# A nanobody against the β-strand face of YahA

The target is YahA: MTTKEEQKQIAVTILAQLGGRRFMAMTGSKNMLYDANWLRMDLAKNKSGANQLRITLQDNDTYKMEFYRFTLNRKTFDYKITEKANFEGIYADQLQSIFTEVTGMYTSL

The starting binder is a nanobody: QLQLQESGPGLVKPSETLSLTCTVSGGSISSADDIWSWIRQPPGKGLEWIGHIEVSGTPDYNPSLENRVTISVDTSKNQFSLKLSSVTAADTAVYYCARIAISLSGLISSPYRGQGTLVTVSS

In silico complex, binder last:
Amino acid sequence: MTTKEEQKQIAVTILAQLGGRRFMAMTGSKNMLYDANWLRMDLAKNKSGANQLRITLQDNDTYKMEFYRFTLNRKTFDYKITEKANFEGIYADQLQSIFTEVTGMYTSL
Amino acid sequence: QLQLQESGPGLVKPSETLSLTCTVSGGSISSADDIWSWIRQPPGKGLEWIGHIEVSGTPDYNPSLENRVTISVDTSKNQFSLKLSSVTAADTAVYYCARIAISLSGLISSPYRGQGTLVTVSS
């Protein structure tokens, strides 16, 4: 089990590897949330149709990247998740290129 | 053994503010994957979603109520709350709090809700 400080450090590291504040400014990604071993963010409108991204540090020190659409049907009171893209075995230096490939957004100039 | 308990006044006068608290026991409200929701059922009608909040503090409200509703979280008390202002008789309902857990495996768990509390708006 990880401590709150360890959970925060995992998330801060992931965001730094994506490009930190420059990444957020370039892509419009926001609402960073963390727990356990993952970082979640809200995505701006992009070509994949995903509105959230979750990046998980796995036990083998690689990342899992899950691009998905999370919606609420306010008439039926149903929450729905639709997978848009999923990658496993990702190294830190691949995070930016995969983000761009899926979303069409550049993470640096 | 997660338990949710609604509490608050059972009678509220028209034009006043309805205020309810949901106390969570047997678990922690601070899990980032959980959505904390308020639902109501007016007499003889179906369930109506009032709104929800994640622990991050960003609420989302039913558009028909959004001008009158506030949902908040108090992690130190393991509670979340509902305030509904300017009530009328139409706000008479059984009010439920609920937890919705979202799985990373893409599955949506069913809501876990409290027993409900009747709130009557009456002079």

The site lies mostly on β-strands. The target presents aromatic and aliphatic side chains there, including L33, W38, Y68, F70, F77, Y79 and I81, among charged residues such as D35, R40, R54 and, in a loop, R74.

All structures and binding effects are computed, not measured. Each trial mutates the best design so far, the incumbent. Numbering is sequential along each chain and follows no antibody scheme.

## The CDR loops

Trial 1 makes Y61W in CDR2 and L104I in CDR3. The model cannot place the starting nanobody reliably, so neither old residue has assignable contacts. The pair ranks lower. With the larger ring and the shifted branch, the placement is still uncertain and offers no explanation.

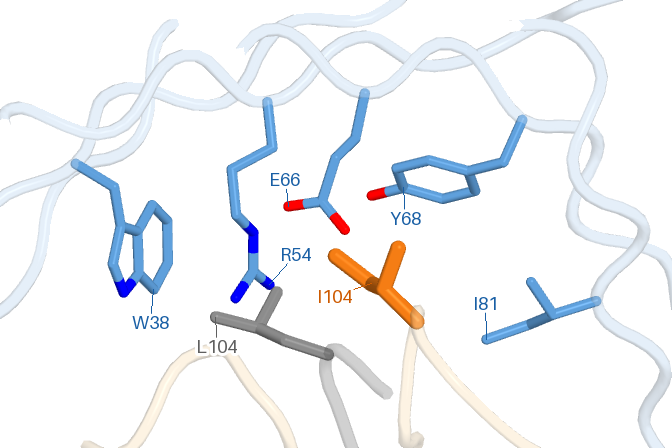
L104I, with the old side chain gray, the new one orange, and target W38, R54, E66, Y68 and I81 blue. Here and below, any dashes link polar atoms that lie close in one sampled model; the text counts only contacts that most of the models share.

Trial 2 combines D33V in CDR1, H52F and E54Y in CDR2, and I102H in CDR3, again with no known contacts. The predicted effect is negative, and the start remains the incumbent. Both mutated acids lose their charge, but without a settled complex we cannot tell whether that matters.

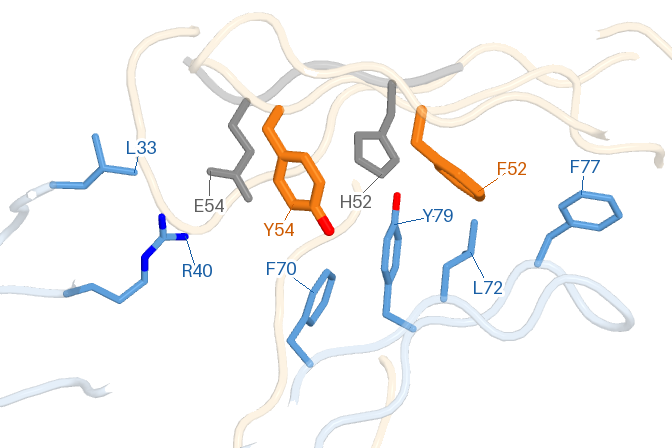
H52F and E54Y, with target L33, R40, F70 and Y79.

Trial 3 is G106S, at a CDR3 glycine whose partners are likewise unknown. The mutant ranks higher and becomes the incumbent. The nanobody now has a defined position, although S106 makes no consistent contact with the target. Serine allows fewer backbone conformations than glycine, so it may help shape the loop.

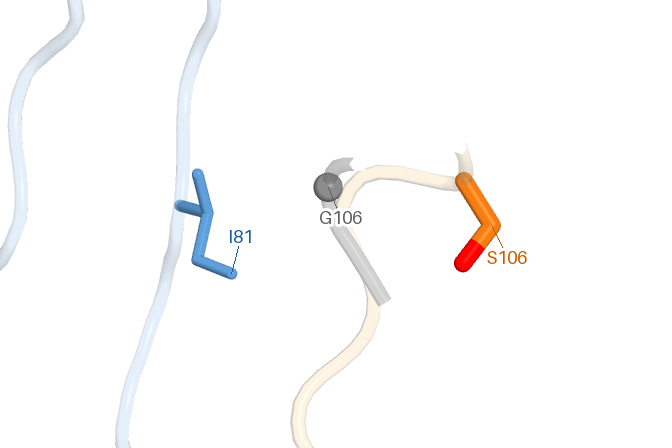
G106S, with target I81.

## Around target L33, D35, Y79 and I81

Trial 4 pairs S56N in CDR2 with I100T in CDR3. The serine grazes target L33, and the isoleucine rests on target Y79. This design is predicted to bind more tightly, and both mutations are kept. The new residues make much the same contacts, while binder D60 loses its salt bridge to target R74, so the contacts do not explain the gain.

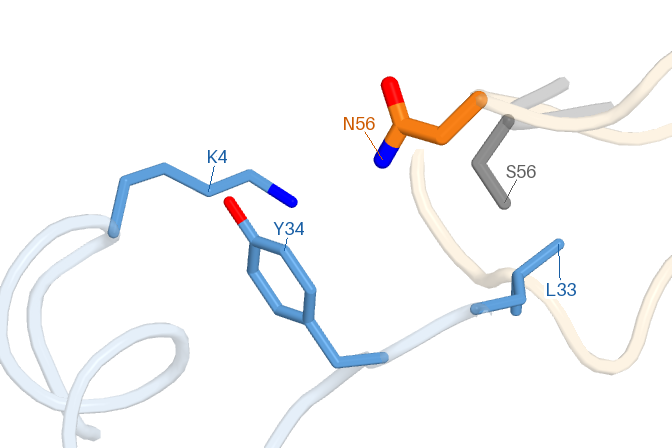
S56N, with target K4, L33 and Y34.

Trial 5 makes S31N in CDR1, where the serine only brushes target D35. The mutation is predicted to be neutral and is not kept. The asparagine stays just as peripheral. Nearby, binder N56 gains a hydrogen bond to the backbone of target M32, and binder T58 settles against target N31, with no evident benefit.

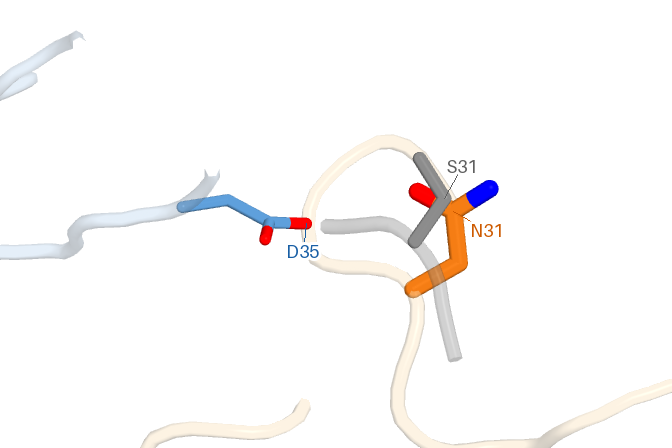
S31N, with target D35.

In trial 6, I108T replaces a CDR3 isoleucine that scarcely reaches target I81. The predicted effect is positive, and T108 is carried forward. Its contact is equally faint. Perhaps a smaller, polar side chain suits a position that buries so little against the target.

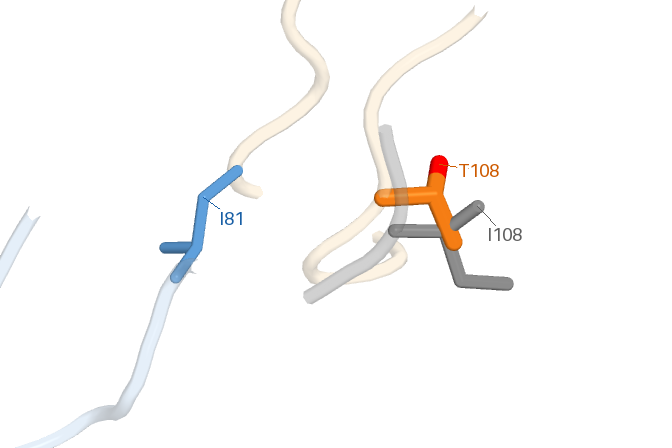
I108T, with target I81.

Trial 7 is A32G in CDR1. The alanine lies against target L33, D35 and W38, and its backbone hydrogen-bonds to that aspartate. The mutant ranks about level with the incumbent, which stays. Glycine gives up the packing but holds the hydrogen bond, suggesting that the methyl group is dispensable.

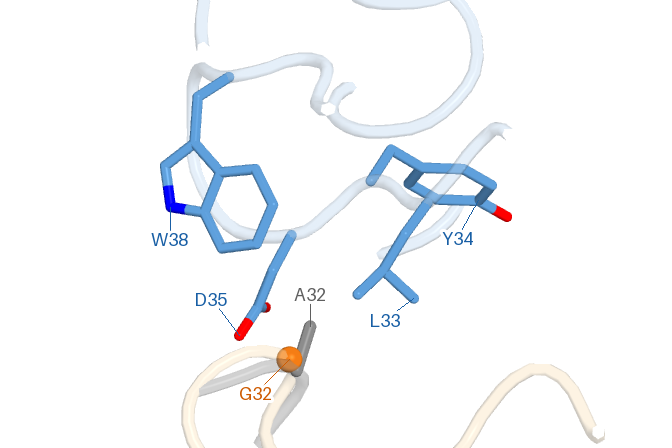
A32G, with target L33, Y34, D35 and W38.

## The aromatic patch at target Y68, F70 and Y79

Trial 8 puts two amides into CDR3, L104N and T108Q. The leucine leans on target R54 and Y68, while the threonine skims target I81. Binding is predicted to be much weaker. N104 keeps only the tyrosine contact, and Q108 remains marginal. Lost nonpolar packing at 104 is a plausible cause, though neither mutation is tested alone.

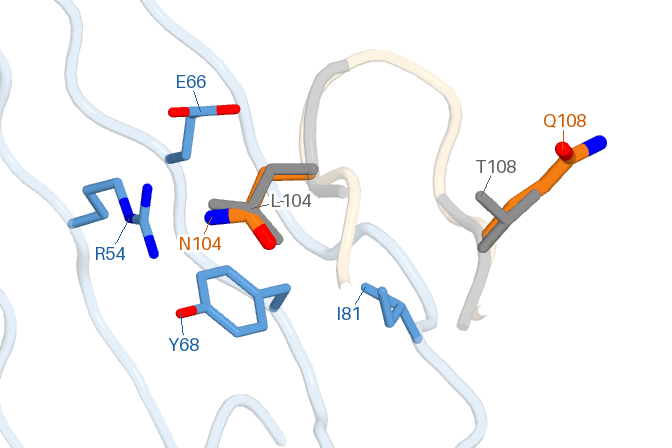
L104N and T108Q, with target R54, E66, Y68 and I81.

Trial 9 introduces I35Y in CDR1 and H52Y in CDR2. The isoleucine sits against target F70 and Y79, and the histidine both touches and hydrogen-bonds to that tyrosine. The pair ranks far lower. Y35 trades target Y79 for a hydrogen bond to target R40. Y52 contacts both rings but lacks the histidine's hydrogen bond, and binder I102 comes off target F70. Two added tyrosines probably crowd a closely fitted patch.

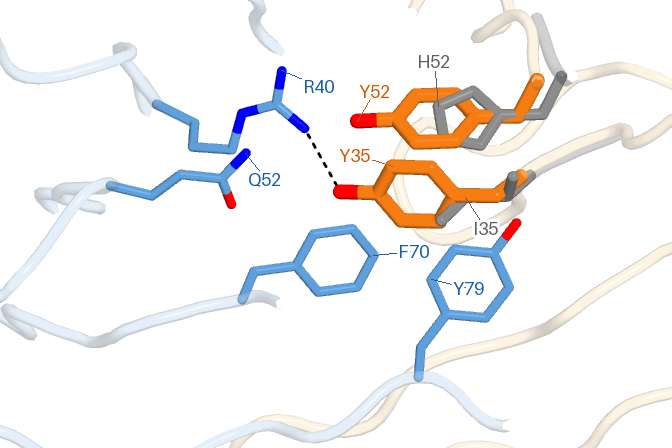
I35Y and H52Y, with target R40, Q52, F70 and Y79.

Trial 10, I102V, shortens a CDR3 side chain that contacts target F70 and I81. Predicted binding is essentially unchanged, and isoleucine stays. Valine reaches both partners, so a slightly smaller β-branched hydrophobe appears sufficient.

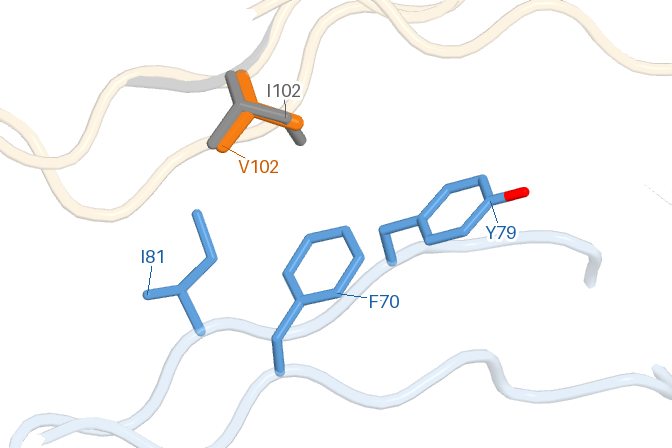
I102V, with target F70, Y79 and I81.

Trial 11 combines A32L, T100L, L104M and T108W. On the target, the alanine meets L33, D35 and W38, the first threonine meets Y79, the leucine meets R54 and Y68, and the second threonine grazes I81. By the model, this variant is much less likely to bind. It has no reliable placement. The added bulk may not fit, but no single position can be blamed.

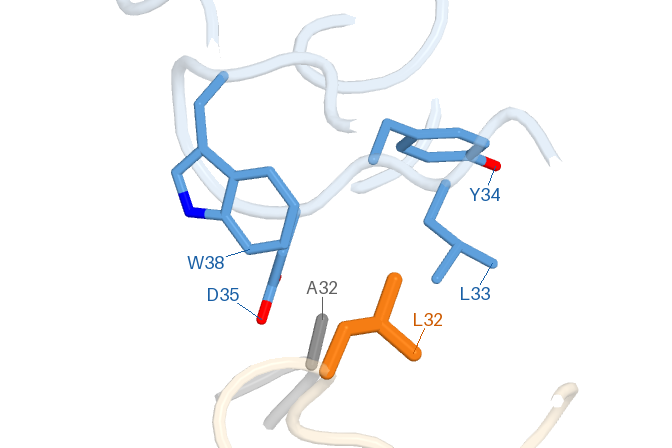
A32L, with target L33, Y34, D35 and W38.

Trial 12 takes T100L alone, replacing the threonine against target Y79. It is predicted to be deleterious. Leucine retains that contact and also reaches target D78, where putting a nonpolar group beside an acidic residue may cost more than the packing returns.

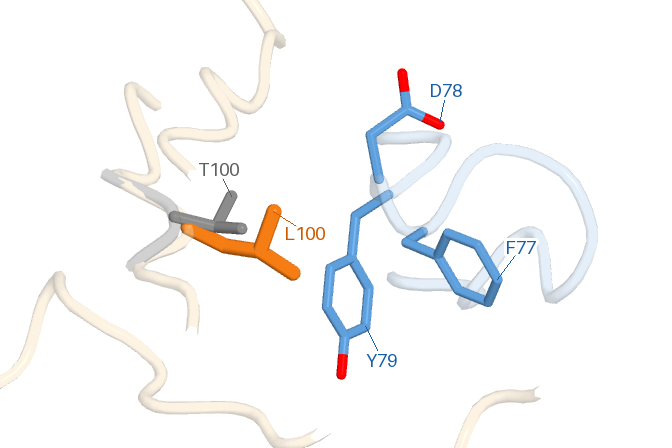
T100L, with target F77, D78 and Y79.

## CDR1 and CDR3 across the strands

Trial 13 makes S31N, A32G and D34Y in CDR1, with P111S in CDR3. S31 brushes target D35, A32 has its packing and backbone hydrogen bond, and binder D34 and P111 have no persistent target partner. The combination ranks higher, and all four mutations enter the incumbent.

Binder N31 and G32 behave as they do singly. The contacts from binder N56 to target M32 and from binder T58 to target N31 reappear, while binder S109 stops packing against target Y79. Since S31N and A32G are each neutral alone, the gain may come from Y34, S111 or the combination. Neither Y34 nor S111 engages the target steadily, so any contribution is probably indirect.

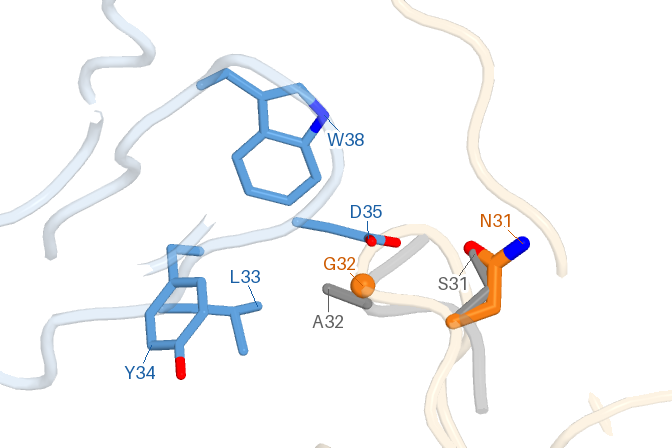
A32G and S31N, with target L33, Y34, D35 and W38.

Trial 14 restores four starting residues through N31S, G32A, N56S and T100I. Binder N31 grazes target D35, and G32 hydrogen-bonds to it. N56 bonds to the backbone of target N31 and M32 and lies on target L33, while T100 lies on target Y79. The predicted effect is strongly negative.

Alanine recovers its packing, and S31 and I100 keep their predecessors' partners, but S56 makes neither backbone bond. Also lost are the hydrogen bond from binder S37 to target Y79 and the packing of binder I39 and T58 against target F77 and N31, respectively. Serine may be too short to anchor CDR2, though the trial does not isolate it.

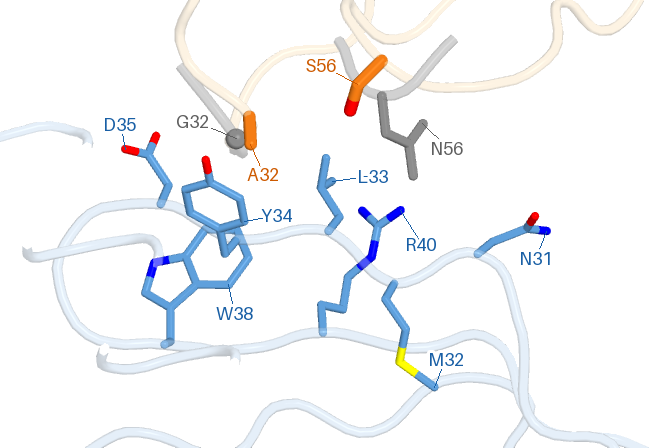
G32A and N56S, with target N31, M32, L33, D35 and W38.

Trial 15 pairs N31R with T100W, at residues that lightly touch target D35 and rest on target Y79, respectively. The design is predicted to bind more weakly. R31 forms a salt bridge with target D35, and W100 spreads over target F77, D78 and Y79. However, binder D33 loses its salt bridge to target R54 and sits close to the like-charged target D35, which may outweigh the new contacts.

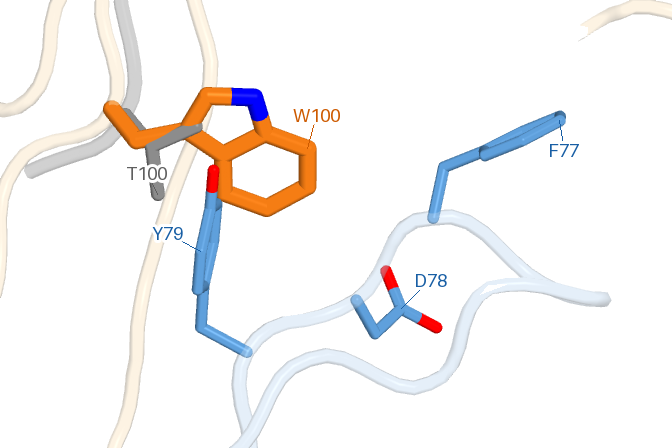
T100W, with target F77, D78 and Y79.

Trial 16 is I102T, at the isoleucine bridging target F70 and I81. It ranks far lower, and the model no longer settles on a binding position. Threonine has nearly the shape of the tolerated valine, so the likely problem is a hydroxyl in a nonpolar contact.

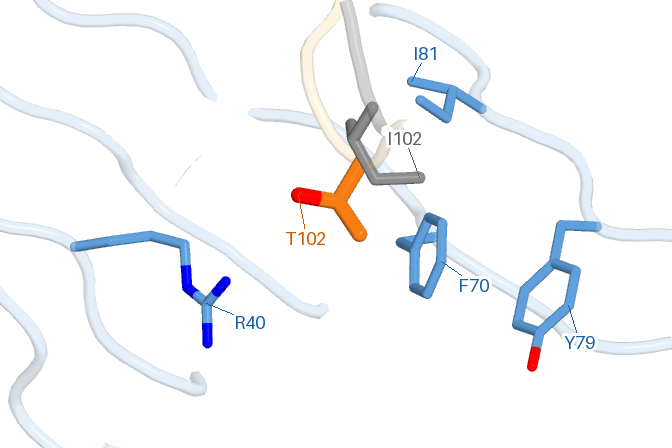
I102T, with target R40, F70, Y79 and I81.

Trial 17 combines D33T, Y61W, I102L and S109D. D33 pairs with target R54, Y61 skims target R74, I102 contacts target F70 and I81, and S109 hydrogen-bonds to the backbone of target Y79. The set is predicted to be strongly deleterious. No dependable complex remains to inspect, though removing the charge at 33 and disturbing CDR3 could both contribute.

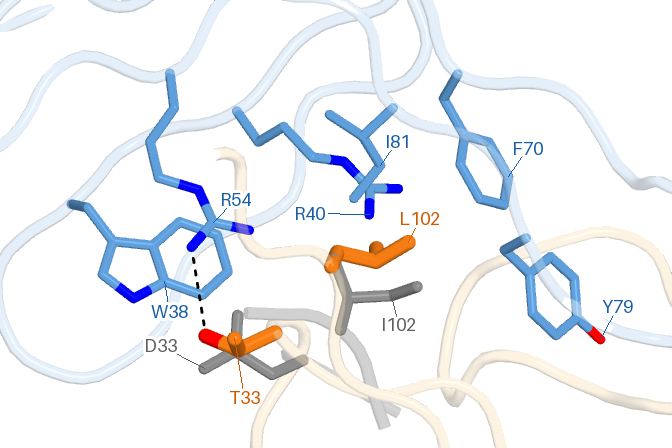
I102L and D33T, with target R40, R54, F70 and I81.

Trial 18 makes G32I, S37Q, L107V and S109R. The glycine hydrogen-bonds to target D35, both serines bond to target Y79, and the leucine lies against target I81 and E83. The model finds binding much less likely and cannot place the nanobody with confidence. Larger side chains may not fit where three small residues make close hydrogen bonds, but the shorter V107 could also matter.

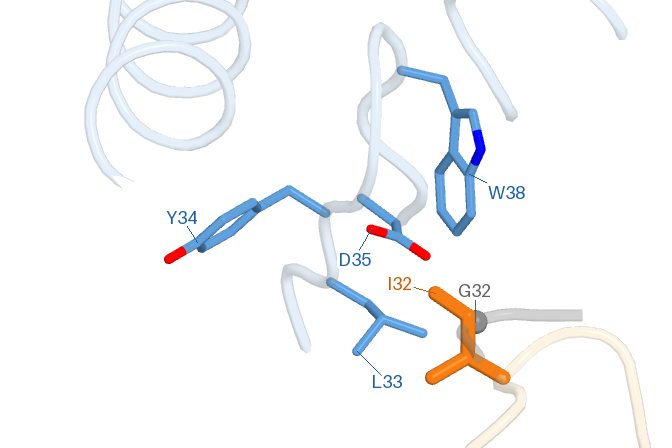
G32I, with target L33, Y34, D35 and W38.

Trial 19 brings together G32A, D33N, Y34D and N56S. G32 bonds to target D35, D33 pairs with target R54, binder Y34 has no steady partner, and N56 holds target N31, M32 and L33. The variant ranks far below the incumbent.

A32 packs but lacks the backbone bond, N33 reduces the salt bridge to a hydrogen bond, and D34 and S56 make no lasting contact. CDR3 gains packing on the target's aromatics, while binder I35, S37 and H52 lose interactions there. Weakening the polar anchors may let the whole interface shift.

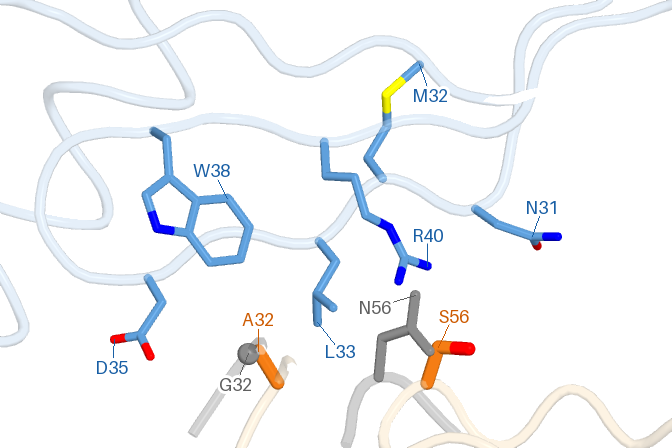
G32A and N56S, with target N31, M32, L33, D35 and W38.

## The whole interface

The best design is the incumbent from trial 13: QLQLQESGPGLVKPSETLSLTCTVSGGSISNGDYIWSWIRQPPGKGLEWIGHIEVNGTPDYNPSLENRVTISVDTSKNQFSLKLSSVTAADTAVYYCARTAISLSSLTSSSYRGQGTLVTVSS

It carries S31N, A32G, D34Y, S56N, I100T, G106S, I108T and P111S, ranks far higher than the start, and has a confidently predicted interface.

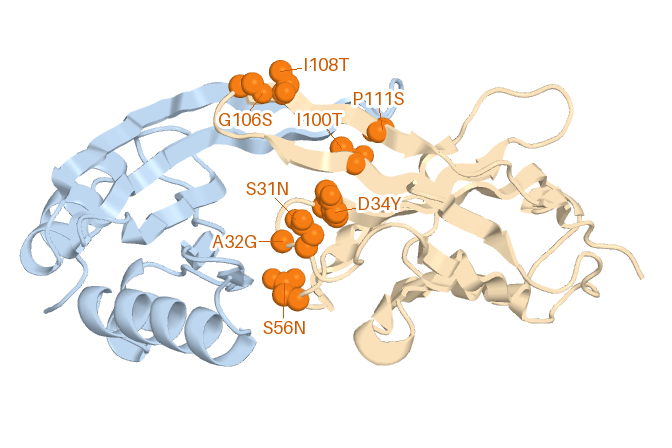
The final complex, with the target pale blue, the binder pale orange and side chains that differ from the start as orange spheres.

The predictions favor moderately sized hydrophobes over the target's Y68, F70, Y79 and I81. The binder supplies I35, L104, L107 and isoleucine or valine at 102, where single mutations give the clearest evidence. Target Y79 is also held by binder T100 and by hydrogen bonds from binder S37, H52 and S109. Framework residues I39, L47 and W49 cover target F77, though no trial tests them.

Around this core, the favored design has asparagine at 56 to reach the target backbone and a small residue at 32. Binder D33, E54 and D60 pair with target R54, R40 and R74, respectively. Serine at 106 and threonine at 108 are preferred despite little direct contact.

The predictions disfavor a polar residue at 102 and leucine at 100. Combined mutations also argue, less specifically, against polarity at 104, tyrosines at both 35 and 52, bulk at 32 and loss of the acid at 33. Extra contacts bring no predicted benefit here when they come at the expense of established salt bridges and hydrogen bonds.